Target, a DNA-deoxyinosine glycosylase from Spirochaetota: MIRSFPPIADSSSRILILGSMPGVMSLDKKEYYGNPANKFWKIMFAVFGAPGSDNYRDKLRLLKNNAVALWDVLESCEREGSLDSEIRNERPNDIGALVKKYPGIRCLLFNGKSVAKLFKKHHGADTLPGLEARILPSTSPAHAVSFEVKYAEWKRVIGECLGG

Starting design, an 84-residue minibinder: SNGLTPEEREAQLKRQLEEASERLARIAKNPRQPRELRLFAIEFLQAIREVAAKGKNGFEQLERVYEIDTEALEQLERKVEAEQ

Here is the predicted structure of the unmutated complex.
């Protein structure tokens, strides 16, 4: 059995970004998006106009300073390898409780179509009325489009969420 | 485009991915390899398999996975080697 991380959120959070479940490198490092081929952090630093950093504390500070929260759809599951098709016995995180706890969160961003599908499976289409939900191109190496394509969409959507 | 047809480019990429997949599997299964390299190899293999499942619709994406993840692997190998 593997478990996802606690959410990174506080009372200033305005955007919640959701993944499905951390990969093996992220779990090993105990860091969100720890695979060096994942473009998540490169995109975040570029979107907010900051110098890139390999330091996880700097990564978390970037998000906090820009009102971005992180979590995953799944709290726990069984997975023998690293393939999403091997996920069994999944238990979802209570996303509704998090959004109620931090009512400044008005924008829900799915990091990939598969995350949105997983969310809908466990929470239904109308679970969080009044929130704007958007699907972004996955930052995962498995969604292998150029950095520029991913960056353009993430920048546009984050800008719209923050008042655009 | 230097003399390769689309069919020849696809065949070349398939050979490259097969060879890479065999190397990555050996890395992932070898407990004498550094843990970071073994875990990266597992995730690289996953990325290849997920895009390859798209068939011809995923060909361009497979080429990008190969290029991006090979570069990341080489950088990780240098980093791990410097730490040892």
């Amino acid at each position: 059995m593997i478990r996802s991380f606690p959410p990174i959120a506080d009372s200033s959070s305005r955007i919640l970004i959701l993944g499905s479940m951390p990969g093996v490198m992220s779990l090993d490092k105990k860091e969100y998006y720890g695979n060096p081929a994942n473009k998540f952090w490169k995109i975040m630093f570029a979107v907010f106009g900051a110098p890139g950093s390999d330091n996880y504390r700097d990564k978390l500070r970037l998000l906090k300073n820009n009102a971005v929260a992180l979590w995953d759809v799944l709290e726990s599951c069984e997975r023998e390898g690293s393939l999403d098709s091997e996920i069994r016995n999944e238990r979802p995180n209570d996303i509704g409780a998090l959004v109620k706890k931090y009512p400044g969160i008005r924008c829900l961003l799915f990091n990939g179509k598969s995350v949105a599908k997983l969310f809908k499976k466990h929470h239904g289409a109308d679970t969080l009325p009044g929130l704007e939900a958007r699907i972004l191109p996955s930052t995962s190496p498995a969604h292998a489009v150029s950095f520029e394509v991913k960056y353009a969409e993430w920048k546009r959507v984050i800008g719209e969420c923050l008042g655009g | 485009s230097n003399g390769l047809t689309p069919e020849e480019r696809e065949a070349q990429l398939k050979r490259q991915l097969e060879e890479a997949s065999e190397r990555l599997a050996r890395i992932a299964k070898n407990p004498r390899q550094p843990r970071e390299l073994r875990l990266f190899a597992i995730e690289f293999l996953q990325a290849i398999r997920e895009v390859a499942a798209k068939g011809k619709n995923g060909f361009e994406q497979l080429e990008r996975v190969y290029e991006i993840d090979t570069e990341a692997l080489e950088q990780l190998e240098r980093k791990v080697e410097a730490e040892q």

The site on the target includes a patch around Val24, Met25 and Asp28, and loops spanning Asn35 to Ala37, Gly81 to Leu83, and Pro141 to Ser146. The binder faces it with its second and third helices.

Structures and outcomes alike are computed rather than measured, with each sequence change judged by how a model rates the interface. Every replacement is made in the binder and compared with the baseline, the best design so far.

## Trial 1: position 46

Problem. Gln46, in helix 2, rests against target Ser82 and Leu83 and hydrogen-bonds to the Ser82 backbone. What does p.Gln46Phe do?

Solution. Predicted binding is reduced, and the starting design remains the baseline. The variant cannot be placed reliably on the target. Phenylalanine's side chain cannot make that hydrogen bond, and its ring may be too bulky for this loop.

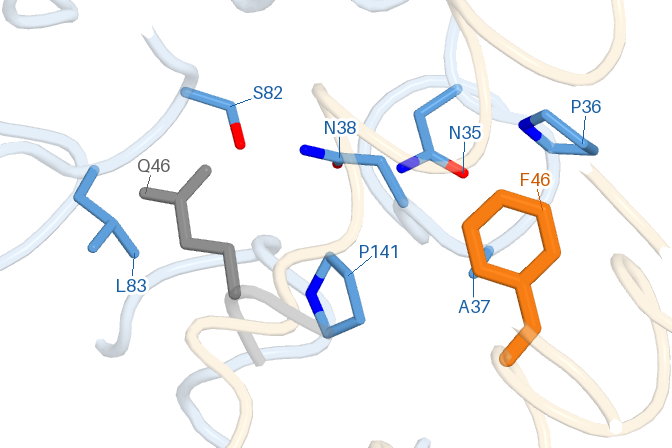
p.Gln46Phe overlaid on the baseline pose near target Ser82 and Leu83, with the old side chain gray, the new one orange and target residues blue. Dashes in these pictures mark polar contacts in a single prediction; the text counts only contacts that most of the models share.

## Trial 2: position 50

Problem. Glu50, in helix 2, lies close to another negative charge, target Asp84. How does p.Glu50Arg fare?

Solution. The predicted effect is negative, so the replacement is dropped. Reversing the charge might seem to invite a salt bridge, but no dependable binding pose emerges. The long, positive side chain may fit poorly here.

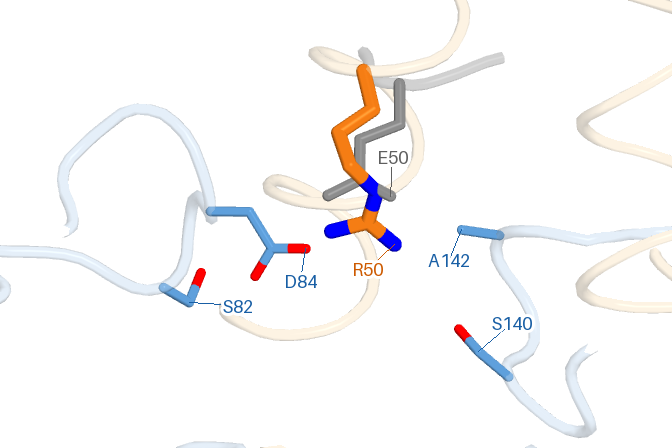
p.Glu50Arg overlaid on the baseline pose near target Ser82, Asp84 and Ala142.

## Trial 3: positions 47 and 64

Problem. Ala47, in helix 2, touches target Ala142, while Arg64, in helix 3, lies along target Ala144 and Val145. What follows from p.Ala47Glu + p.Arg64Gln?

Solution. The calculation disfavors the pair, and the baseline stands. The binder's placement becomes uncertain. Glutamate may crowd a nonpolar contact, or glutamine may cover the loop less well than arginine, but the two effects cannot be separated.

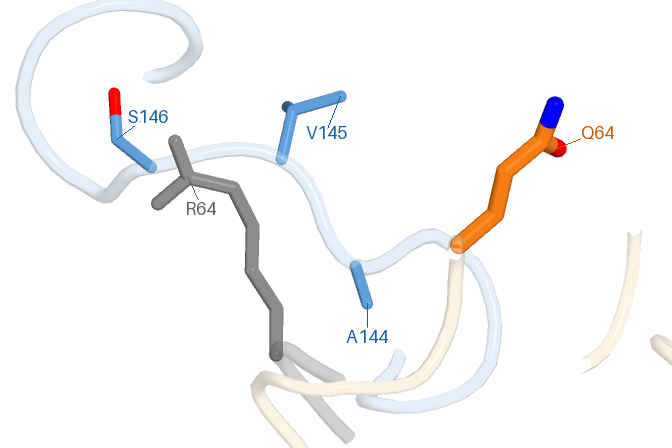
p.Arg64Gln overlaid on the baseline pose beside target Ala144, Val145 and Ser146.

## Trial 4: position 43

Problem. Glu43, in helix 2, nestles against target Val24, Met25 and Asn35, hydrogen-bonding to Asn35 and to the backbone of the other two. What is the effect of p.Glu43Asn?

Solution. The modelled interaction gets weaker, and Glu43 stays. The model finds no convincing pose. Asparagine is shorter and uncharged, so it probably cannot reproduce the carboxylate's hydrogen bonds.

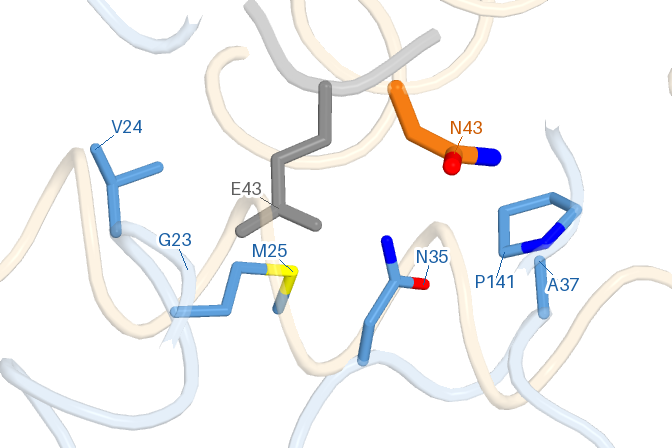
p.Glu43Asn overlaid on the baseline pose near target Val24, Met25 and Asn35.

## Trial 5: positions 40 and 58

Problem. Phe40, in helix 2, covers target Met25, Asn35, Pro36 and Ala37. Gly58, in helix 3, has no consistent target contact. How does p.Phe40Val + p.Gly58Leu compare?

Solution. The combination is predicted to be damaging and is set aside. Its pose is unresolved. Losing the broad aromatic surface is a plausible cause, although Leu58 could also contribute.

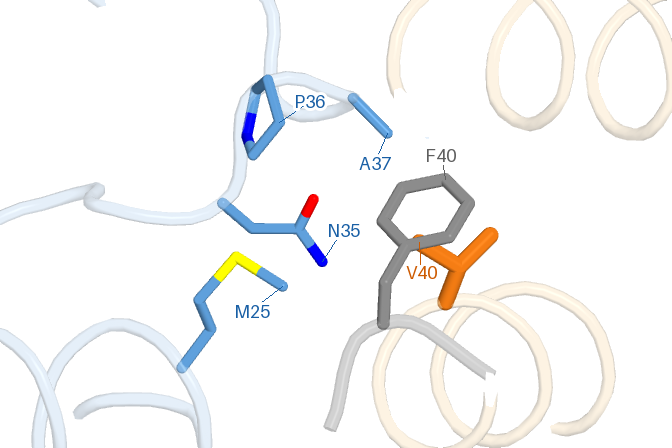
p.Phe40Val beside target Met25, Asn35, Pro36 and Ala37.

## Trial 6: positions 2 and 46

Problem. Asn2, in a loop, makes no lasting target contact, while Gln46 meets target Ser82 and Leu83. What happens with p.Asn2Pro + p.Gln46Glu?

Solution. Predicted binding is improved, and this becomes the baseline. Glu46 keeps the Ser82 backbone hydrogen bond and the packing, and also reaches target Gly81. Pro2 gains no steady contact. Unlike phenylalanine, glutamate preserves glutamine's shape and accepts hydrogen bonds, which may suit the loop, though neither replacement is tested alone.

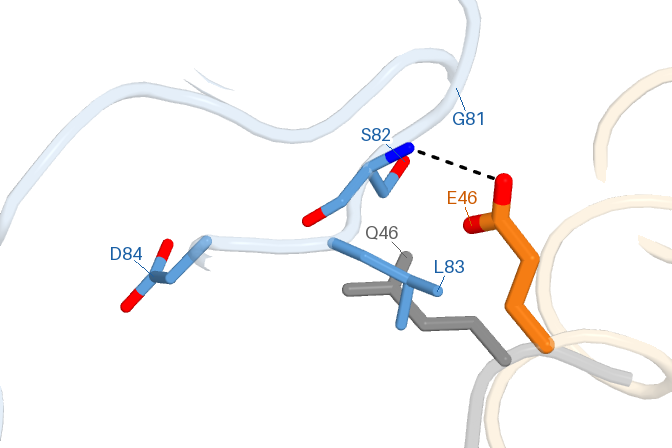
p.Gln46Glu beside target Gly81, Ser82, Leu83 and Asp84.

## Trial 7: positions 43 and 64

Problem. Glu43 retains its hydrogen bonds and now also touches target Ser82. Arg64 still lies on target Ala144 and Val145. What does p.Glu43Ala + p.Arg64Lys do?

Solution. The predicted effect is negative, and neither replacement is kept. No trustworthy pose remains. Alanine removes the side-chain hydrogen bonds, which fits the result of trial 4, but lysine's share of the loss is unknown.

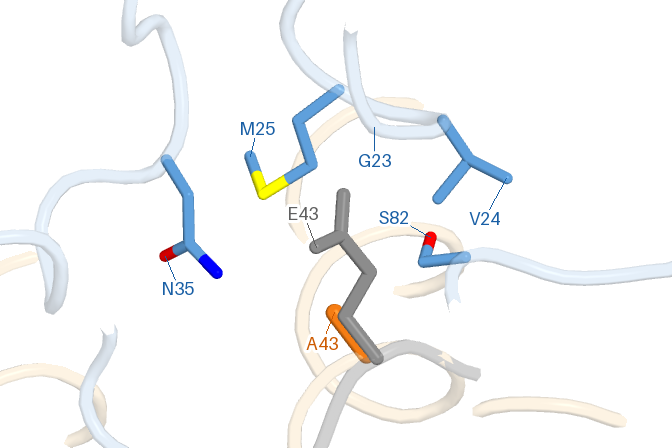
p.Glu43Ala near target Val24, Met25, Asn35 and Ser82.

## Trial 8: position 68

Problem. Ile68, in helix 3, only grazes target Ala37 and Lys39. How does p.Ile68Asp fare?

Solution. The calculation favors it, and Asp68 joins the baseline. It only brushes Lys39, while binder Ala47 gains contact with target Pro141. A small acidic residue may suit the nearby positive charge and let helix 2 settle, although no salt bridge is seen.

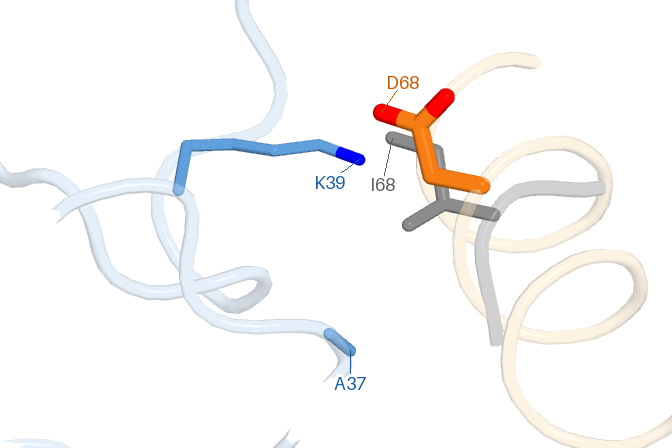
p.Ile68Asp near target Ala37 and Lys39.

## Trial 9: position 51

Problem. Val51, in helix 2, sits against target Ala142. What follows from p.Val51Asp?

Solution. The modelled interaction gets much weaker, so Val51 stays. The variant has no reliable placement. Pressing a carboxylate against a nonpolar surface probably strips away its water without supplying a compensating partner.

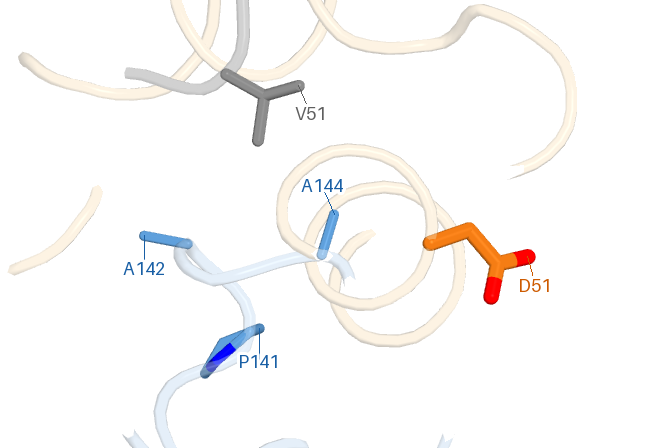
p.Val51Asp overlaid on the baseline pose near target Pro141, Ala142 and Ala144.

## Trial 10: positions 50 and 58

Problem. In the current baseline, Glu50 lies against target Leu83 and Ala142, and Gly58 has no regular target partner. What is the effect of p.Glu50Gln + p.Gly58Val?

Solution. The pair is predicted to be advantageous, and both are carried forward. Gln50 keeps the same contacts, and Val58 acquires no steady ones. A neutral amide may suit these nonpolar neighbours better than either glutamate or arginine. Replacing flexible glycine could also steady helix 3, so the credit cannot be assigned.

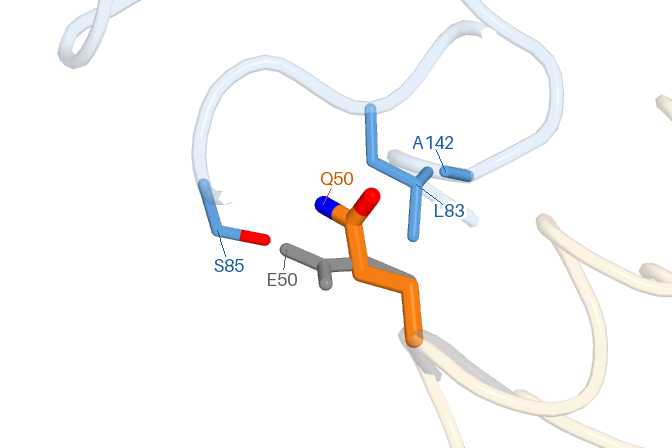
p.Glu50Gln beside target Leu83, Ser85 and Ala142.

## Trial 11: positions 36 and 69

Problem. Glu36, in helix 2, touches target Met25 and forms a salt bridge with target Lys29. Asp69, in helix 3, skims target Ala37 and Pro141. How does p.Glu36Val + p.Asp69Asn compare?

Solution. Predicted binding is essentially unchanged, and the baseline is retained. Val36 loses the salt bridge and scarcely meets Met25, while Asn69 keeps the same faint contacts. Binder Ala47 and Val51 lose their packing on target Pro141 and Ala142, respectively. However, binder Lys79 no longer sits near the like charge of target Lys29, so losses and relief may cancel.

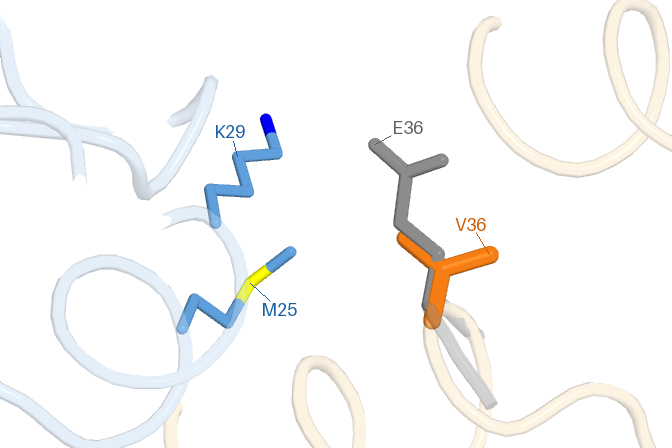
p.Glu36Val near target Met25 and Lys29.

## Trial 12: position 26

Problem. Arg26, in helix 1, has no persistent contact with the target. What does p.Arg26Glu do?

Solution. It is predicted to be tolerated, with about the same result, and is not adopted. Glu26 also stays clear of the target, which probably explains why reversing the charge matters so little.

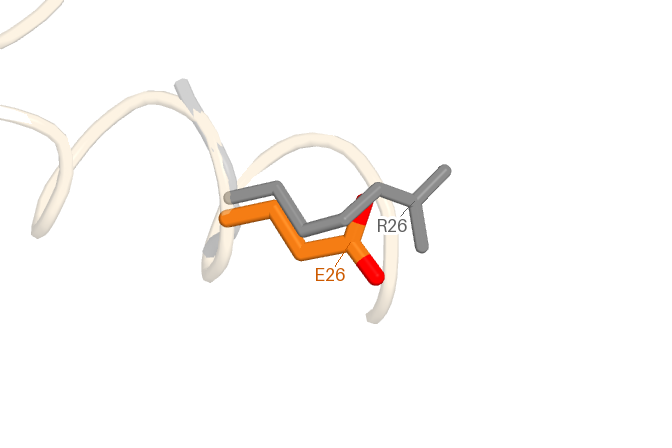
p.Arg26Glu, with no target residue close enough to be drawn.

## Trial 13: position 72

Problem. Ala72, in helix 3, rests on target Ala37. What happens with p.Ala72Trp?

Solution. Predicted binding is sharply reduced, and the replacement is discarded. The model cannot settle on a pose. The large, rigid indole probably exceeds the space beside this loop.

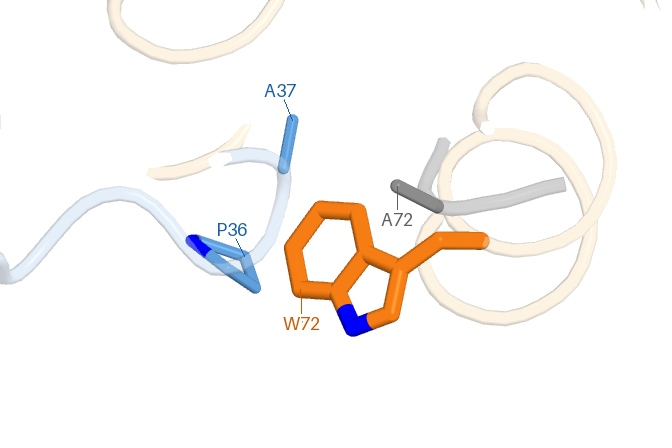
p.Ala72Trp near target Pro36 and Ala37.

## Trial 14: position 68

Problem. Asp68 makes only glancing contact with target Lys39. How does p.Asp68Trp fare?

Solution. The calculation disfavors it, so Asp68 remains. Trp68 packs against target Lys39, Ala144 and Ser146, but binder Ala47 loses target Pro141. Added contact need not help: like the original isoleucine, tryptophan lacks a charge to complement Lys39, and its bulk may shift the binder.

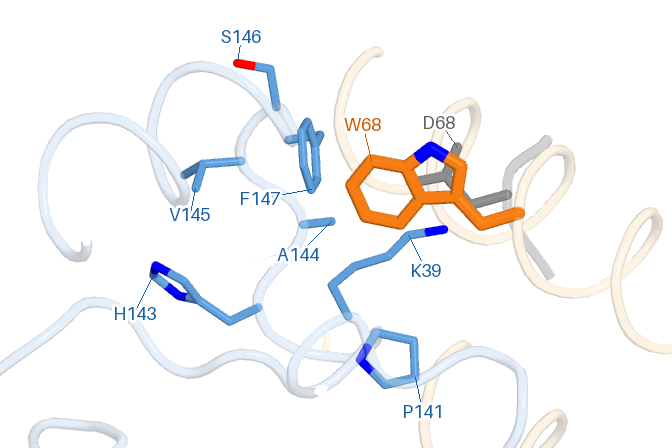
p.Asp68Trp beside target Lys39, Pro141, Ala144 and Ser146.

## Trial 15: position 72

Problem. The methyl group of Ala72 still meets target Ala37. What is the effect of p.Ala72Ile?

Solution. The modelled interaction gets stronger, giving a new baseline. Ile72 contacts target Pro36 as well as Ala37, and binder Glu46 adds a hydrogen bond to target Ser82. Binder Glu36, Phe40 and Glu43 give up packing on target Met25, Asn35 and Ser82, respectively. Isoleucine plausibly fills space that alanine leaves empty and tryptophan overfills.

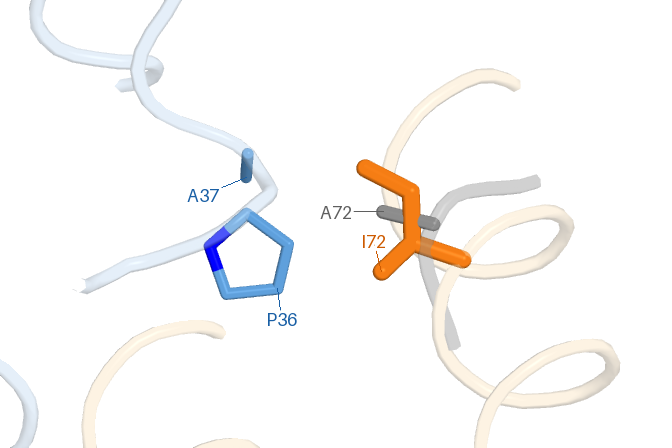
p.Ala72Ile beside target Pro36 and Ala37.

## The resulting design

The best design overall carries p.Asn2Pro + p.Gln46Glu + p.Glu50Gln + p.Gly58Val + p.Ile68Asp + p.Ala72Ile. Its predicted binding is far better than that of the starting design, and its interface is modelled with confidence.

Final sequence: SPGLTPEEREAQLKRQLEEASERLARIAKNPRQPRELRLFAIEFLEAIRQVAAKGKNVFEQLERVYEDDTEILEQLERKVEAEQ

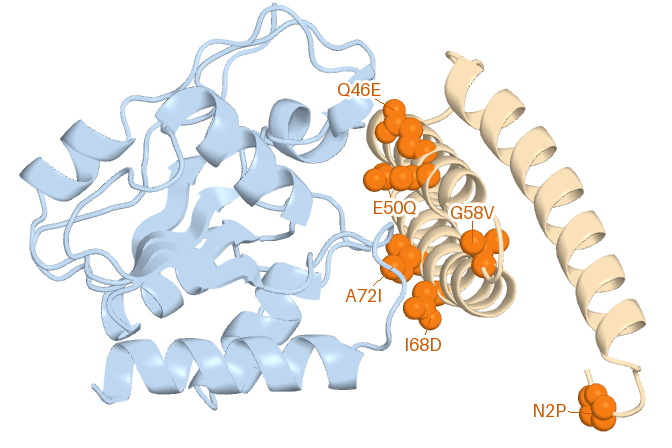
The whole final complex, with the target pale blue, the binder pale orange and side chains that differ from the start shown as orange spheres.

## What this target wants

Binder helix 2 carries most of the modelled interface. The predictions favor glutamate at 43, hydrogen-bonding to target Asn35 and the Met25 backbone, and nonpolar valine at 51 against target Ala142. Glutamate at 46, engaging target Ser82, and neutral glutamine at 50 belong to favored pairs of replacements. Aromatic Phe40, small Ala47 and long Arg64 appear worth keeping, though each is changed only alongside another residue. Binder Arg35 and Leu39 meet the patch around target Asp28 but are untested.

On helix 3, the predictions favor a small acid at 68, near target Lys39, and a medium-sized hydrophobic side chain at 72, over target Pro36 and Ala37. They disfavor shortening Glu43, aspartate at 51, arginine at 50, and bulky aromatic rings at 46, 68 or 72.